Editing a minibinder against a putative sigma-54 factor

The target was a putative RNA polymerase sigma-54 factor from Anaerofustis stercorihominis, possibly a single domain of it: MSKISKELNISRLEVRKYIYSIKCLNPKPLINIKMSEPVYINPDILLTYENNKWNIELNDNWINNYYISDYYLKMIDTSEDENLKMYFKEKLSKCRFILNSLEQRRNTILNITKVIIRRQEKYFRGNGKIVSMTLSEVADEIDMNVSTVSRAIKNKYMSSPIGIINMRDLFSSYVSYGEDIRLTPEDVKQKIKVIIEEENKKKPYSDDEIVNKLNDENINISRRTVSKYRKELNIPTSYNRKE

The starting design was a minibinder of 94 residues: SEERELYKEILEKLIKATKKVIKELQKEAKKTKNKKTKKIFKREIKELQKQIKKYKKYYNEEKYEEALDYFFSLLTNNKLAKKILVLILQEILS

Folding the sequences together gives this model.
């Protein structure tokens, strides 16, 4: 106990040196907060058009200052104290996970925005109306789950040449399902169509079974809704589809 | 899964760190004599309490990644969210 505590104390000075490369915000005293500051929508995405190119910038520069330098990780690996190395490697791995999760979200937002701009170029240049666009179409193009795209744009605002835009407003209307409700009725109809096209024609899926398959994809709609959409697709009941 | 357990752990630290910031704001609200500044602190405390309710709802539903997505969305424009992230990192490294 005492021997281990002394070793940890010596190495804490070294770890503070490594942690310094994580540019932590020094907490300012809260005493001088200006009370009458106006309420602004600070955009999450800054979109500009210059030199015949779209420039996309995330309003998250502070995140780029939170990384663990490979140089300091290498110094930890060369430490003579193996117990200390393992202890701090586990903790640094958790910090790296958090920072990597932030970077992944940054890349997801950038990829979604690129697709949005390409599909809505005339709109963002002030030369047209929003083109019909669904979350499913964007998700398919960037090879991501619709729920991931839906969460990524929730409550996100873009500053653009035509003003500040809620990213959610760029998409067609959608059906309420699950806790992350971002799919349109047309998206859900297409999923139902695919499920039925891939069914065993000797044992067609009931509307309940279709509900369960949609639940596996985090789409929680009622049997009544599935039946409605199936009818709108002109697909008969499972009984009438059976070969 | 290993990632799911890590998300859960981080969410637990997020709730703890948010409560710590609430306590700090409550102390500062008691110290300040300026009525305008006191109102700002009380407004921030209410917002953080609302965030904790949302984190706890996600936690009870085992939707740990969704809770972290929500928190990470706050980091763009919120000094207190940035302070909370620093507290989480310091807690992990302590």
């Amino acid at each position: 106990m005492s021997k281990i505590s002394k070793e940890l104390n010596i190495s804490r000075l070294e770890v503070r040196k490594y942690i310094y490369s994580i540019k932590c915000l020094n907490p300012k005293p809260l005493i001088n907060i200006k009370m009458s500051e106006p309420v602004y929508i600070n955009p999450d995405i800054l979109l500009t058009y210059e030199n015949n190119k779209w420039n996309i910038e995330l309003n998250d520069n502070w995140i780029n200052n939170y990384y663990i330098s490979d140089y300091y990780l290498k110094m930890i690996d060369t430490s003579e104290d193996e117990n200390l190395k393992m202890y701090f490697k586990e903790k640094l791995s958790k910090c790296r996970f958090i920072l990597n999760s932030l970077e992944q979200r940054r890349n997801t937002i950038l990829n979604i925005t690129k697709v949005i701009i390409r599909r809505q170029e005339k709109y963002f240049r002030g030369n047209g109306k929003i083109v019909s666009m669904t979350l499913s179409e964007v998700a398919d193009e960037i090879d991501m789950n619709v729920s991931t795209v839906s969460r990524a744009i929730k409550n996100k605002y873009m500053s653009s040449p035509i003003g500040i835009i809620n990213m959610r407003d760029l998409f067609s209307s959608y059906v309420s399902y699950g806790e992350d409700i971002r799919l349109t009725p047309e998206d859900v109809k297409q999923k139902i169509k695919v499920i039925i096209e891939e069914e065993n024609k000797k044992k067609p899926y009931s509307d309940d079974e279709i509900v369960n398959k949609l639940n596996d994809e985090n789409i929680n709609i009622s049997r009544r809704t599935v039946s409605k959409y199936r009818k709108e697709l002109n697909i008969p009941t499972s009984y009438n589809r059976k070969e | 899964s290993e990632e799911r357990e890590l998300y859960k752990e981080i969410l637990e630290k997020l709730i703890k760190a948010t409560k710590k910031v609430i306590k700090e704001l409550q102390k500062e609200a008691k110290k300040t004599k300026n009525k305008k500044t006191k109102k700002i602190f009380k407004r921030e405390i209410k917002e953080l309490q609302k965030q904790i309710k949302k984190y706890k709802k996600y936690y009870n539903e085992e939707k740990y990644e969704e809770a972290l997505d929500y928190f990470f969305s706050l980091l763009t424009n919120n000094k207190l969210a940035k302070k909370i992230l620093v507290l989480i990192l310091q807690e992990i490294l302590s």

The site centred on a target helix running through K94, F97, I98, R105 and I109, flanked by target W62, Y66 and R151. It mixed hydrophobic surface with positive charge, and the binder met it mainly with helices 1, 3 and 4. All structures and outcomes here were predicted rather than measured, and real binding may differ. Each trial edited the best design so far, called the reference.

Trial 1 combined I10V and L68Y. Binder I10, in helix 1, lay against target F97 and I98, while L68, in helix 3, had no steady partner. Carrying both edits, the modelled complex appeared about as stable as the reference, so neither was kept. V10 retained both contacts. Y68 formed a hydrogen bond to the backbone of target I98 and touched S101, L102 and R105. The binder also shifted, gaining some contacts and losing others, so the changes may have offset one another.

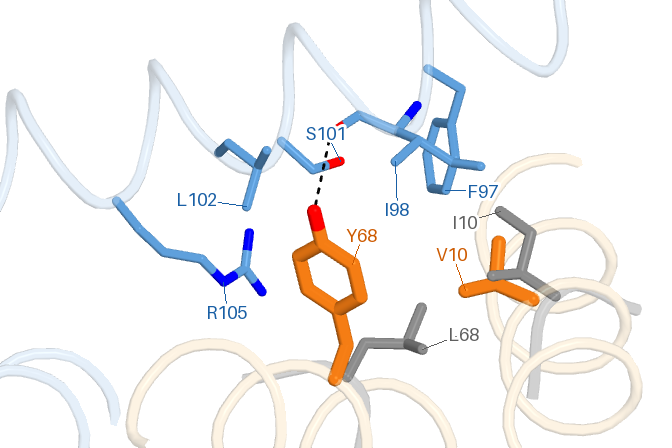
L68Y and I10V near target F97, I98, S101, L102 and R105, with old side chains gray, new ones orange and target residues blue. The close-ups each come from a single predicted structure, whose polar contacts are dashed; the text goes by what most predictions agree on, which may be fewer bonds.

Trial 2 made E44N in helix 2, where the glutamate had no lasting contact with the target. Of the two, the reference and the variant, neither was predicted to be the better binder, and the reference stood. N44 only grazed target M35, probably too marginal a contact to matter.

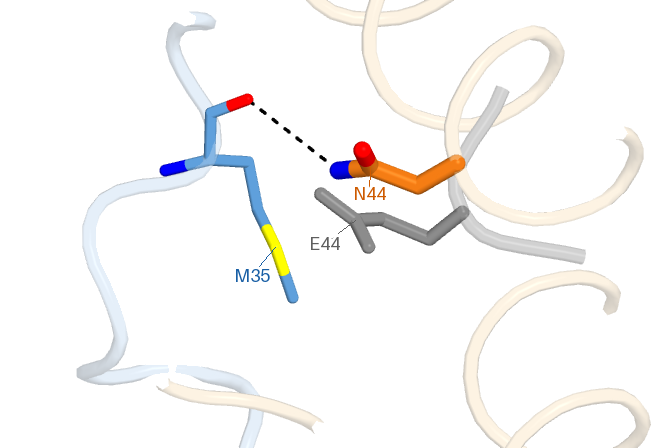
E44N beside target M35.

Trial 3 made K79P near the start of helix 4, replacing a lysine that did not consistently reach the target. The K79P form was predicted to grip about as tightly as the reference and was set aside. P79 rested on target I33. Proline is often tolerated in the first turn of a helix, though here its new contact brought no evident benefit.

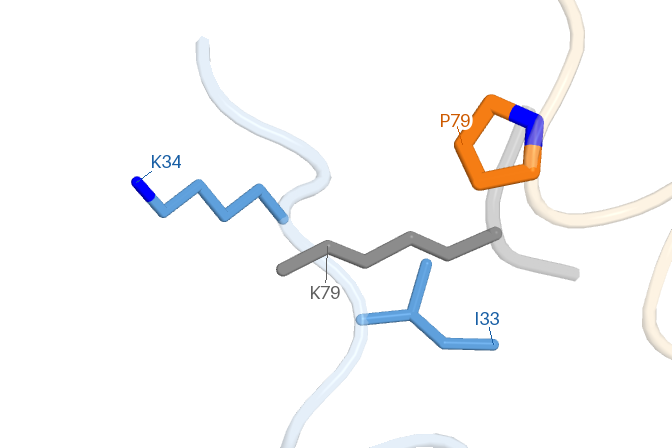
K79P with target I33 and K34.

Trial 4 made V86D in helix 4, where the valine leaned on target Y66. The binder with V86D was a stronger predicted hit and became the reference. D86 stayed against Y66 and added a hydrogen bond to it, while binder E3 came into contact with target F97. A tyrosine hydroxyl can donate a hydrogen bond to a carboxylate, an interaction unavailable to the valine side chain, and this plausibly explained the gain.

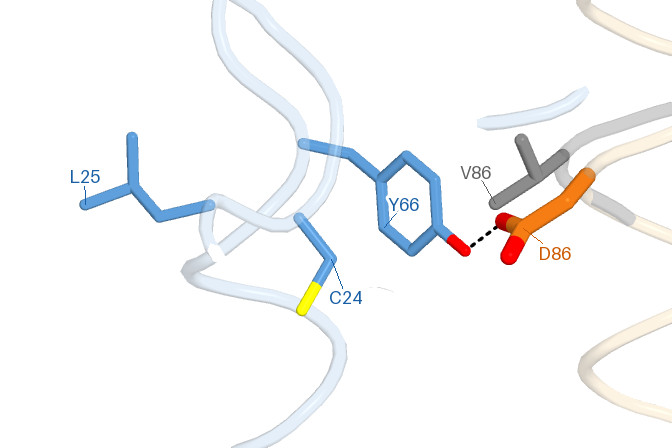
V86D with target C24, L25 and Y66.

Trial 5 made E3M in helix 1, at the glutamate now touching target F97. The predicted outcome was essentially no change in affinity, and E3 stayed. M3 touched the same ring. Methionine usually suits an aromatic neighbour, but this position near the chain's end may have been too exposed to reward it.

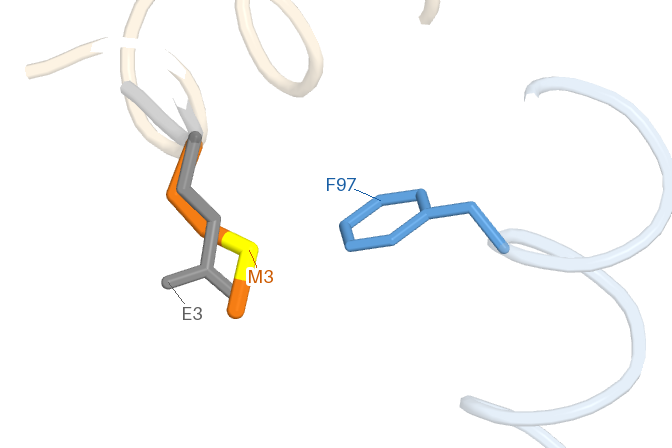
E3M beside target F97.

Trial 6 made K79L. In the current reference, binder K79 lay against target I33. With this edit the modelled complex appeared about as stable as before, and the lysine was retained. L79 made no steady contact, and binder E24 lost touch with target L30, suggesting that neither lost contact had contributed much.

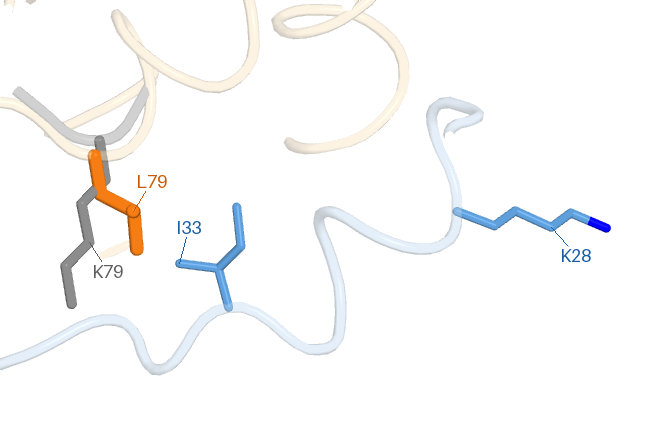
K79L with target K28 and I33.

Trial 7 combined R43K in helix 2 with S73W in helix 3. R43 had no regular partner on the target, and S73 only brushed target K156. Of the two designs, the better predicted binder was the variant, and both edits were carried forward. K43 likewise found no partner, but W73 settled among target R105, T108, I109, R151 and A152. The binder shifted, its T76 touching target I109 and hydrogen bonding to K156, and its L85 reaching target W62. Binder K54 moved away from the like charge of target K154, while binder E3 and F72 lost target F97 and L102, respectively. The tryptophan was the likelier contributor, since its broad ring can cover both hydrophobic residues and arginine side chains, but neither edit was tested alone.

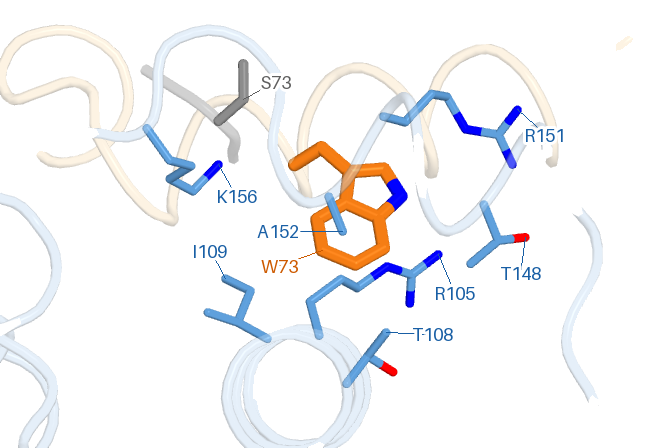
S73W among target R105, T108, I109, T148, R151, A152 and K156.

Trial 8 made L6D in helix 1, where the leucine sat against target K94 and F97. The L6D form was predicted to grip less tightly and was dropped. D6 made only glancing contact with K94, and binder L89 lost target I98. The leucine had probably been covering the phenyl ring and the hydrocarbon stem of the lysine, which a short, charged side chain could not do even with an opposite charge nearby.

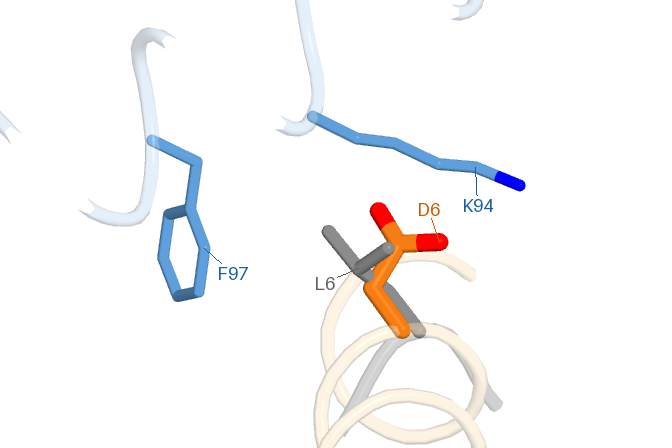
L6D with target K94 and F97.

Trial 9 combined E9Q and E44Y. Binder E9, in helix 1, lay along target K94 and formed a salt bridge with it, whereas E44 had no steady contact. The binder with both edits was a far weaker predicted hit, and the reference stood. The variant could not be placed reliably on the target, so its contacts were unknown. Losing the salt bridge was a plausible cause, but although position 44 had tolerated asparagine, a harmful effect of the bulkier tyrosine could not be excluded.

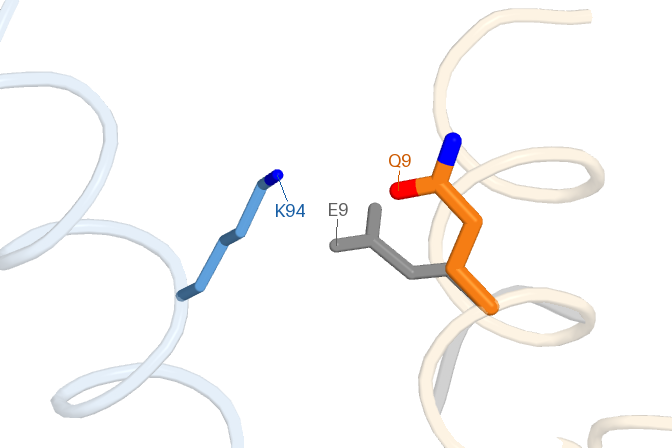
E9Q beside target K94, with the variant laid onto the earlier design's pose.

Trial 10 made D69A in helix 3, where the aspartate formed salt bridges with target R105 and R151. The predicted outcome was a large loss of affinity, and D69 stayed. A69 had no lasting contact, and new contacts from binder F72 and T76 to target L102 and K156 did not compensate. The carboxylate probably balanced and positioned the two arginines, which also lined the site occupied by binder W73.

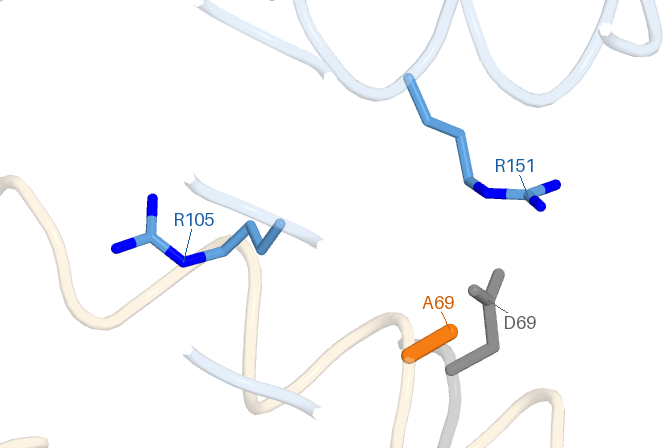
D69A with target R105 and R151.

Trial 11 made I10Y, replacing the isoleucine that rested on target F97 and I98. Carrying I10Y, the modelled complex appeared far less stable than the reference, and the edit was discarded. Y10 kept both neighbours, touched target K94 and hydrogen bonded to its backbone. However, the binder moved, its L6 losing target F97 and its L89 losing target I98. Since the smaller valine had been tolerated alongside L68Y, tyrosine was probably too large to fit without disturbing its surroundings.

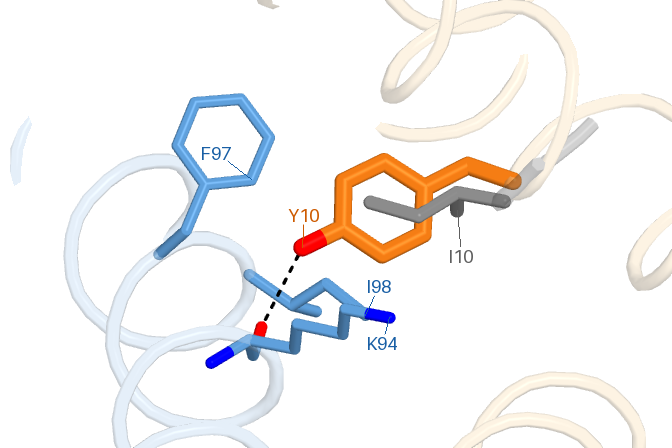
I10Y with target K94, F97 and I98.

Trial 12 made E28K in helix 1, at a glutamate with no consistent target contact. Between the reference and the E28K variant, the better predicted binder was the variant, which became the new reference. K28 had no steady partner either, and binder L89 lost target I98, so the contacts did not explain the gain. The charge reversal may have acted at longer range or within the binder itself.

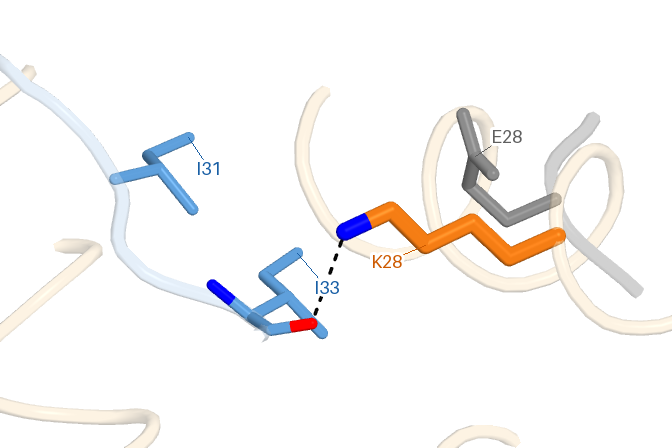
E28K with target I31 and I33.

Trial 13 made K79P in this newer reference, where K79 had no stable hold on the target. The K79P form was expected to grip less tightly and was not kept. P79 only skimmed target P27, which offered little explanation. The same edit had been neutral in trial 3, so its effect apparently depended on the intervening edits or the shifted pose.

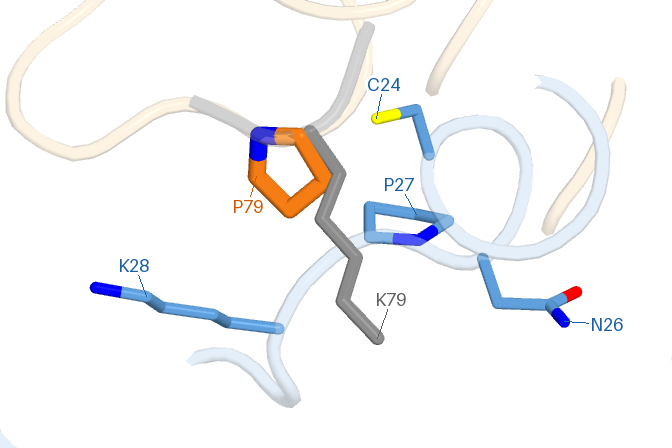
K79P with target C24, N26, P27 and K28, the old binder laid onto the new pose.

Trial 14 made K82R in helix 4, where the lysine lay across target W62. The binder with K82R was a comparable predicted hit, leaving the reference unchanged. R82 kept the contact, although binder Q90 and L93 lost target K23 and I19, respectively. Either long, positive side chain seemed able to serve against the tryptophan ring.

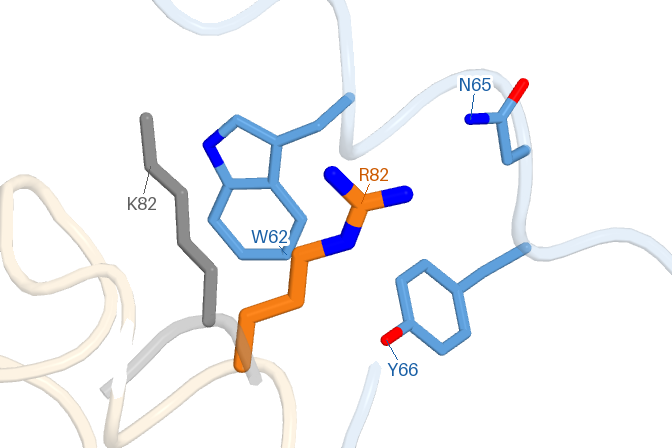
K82R with target W62, N65 and Y66.

Trial 15 made F72Y in helix 3, where the phenylalanine nestled against target I98, S101 and R105. The predicted outcome was a loss of affinity, and F72 stayed. Y72 hydrogen bonded to target D60 and touched W62, L102, R105, R106 and I109. The binder shifted, and its gains included a salt bridge from E65 to target R105, but its W73 lost target R105 and T108, and its L6 lost target K94. Accommodating the hydroxyl probably drew the binder out of a better arrangement.

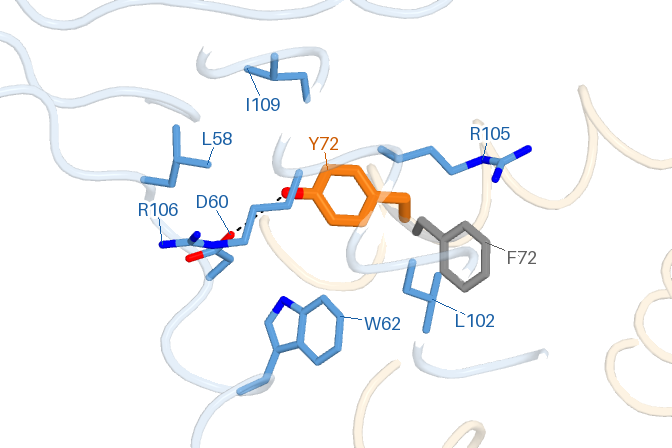
F72Y with target D60, W62, L102, R105, R106 and I109, the old binder laid onto the new pose.

The best design overall came from trial 12 and carried E28K, R43K, S73W and V86D. It was predicted to bind far better than the starting design, with a confidently modelled interface. Its sequence was: SEERELYKEILEKLIKATKKVIKELQKKAKKTKNKKTKKIFKKEIKELQKQIKKYKKYYNEEKYEEALDYFFWLLTNNKLAKKILDLILQEILS

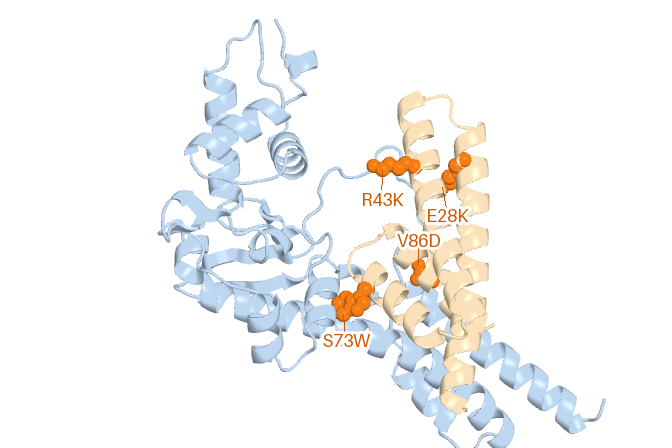
The whole final complex, with the target pale blue, the binder pale orange and side chains that differ from the start as orange spheres.

Against this target, the predictions favored acidic side chains facing its basic residues, surrounded by closely fitted hydrophobic ones. In binder helix 3, that meant aspartate at 69 between target R105 and R151, phenylalanine at 72 against target I98, and probably tryptophan at 73, tested only together with R43K. In helix 1, they favored leucine at 6 and a compact aliphatic residue at 10 against target F97, and probably glutamate at 9 opposite target K94. Lysine at 28 helped for no clear reason. In helix 4, they favored aspartate at 86 to accept a hydrogen bond from target Y66, and allowed lysine or arginine at 82 against target W62.

The predictions disfavored alanine at binder position 69, aspartate at 6, tyrosine at 10 or 72, the pairing of E9Q with E44Y and, in the improved binder, proline at 79. A new hydrogen bond was no advantage in the designs where it came with a shifted pose and the loss of established contacts.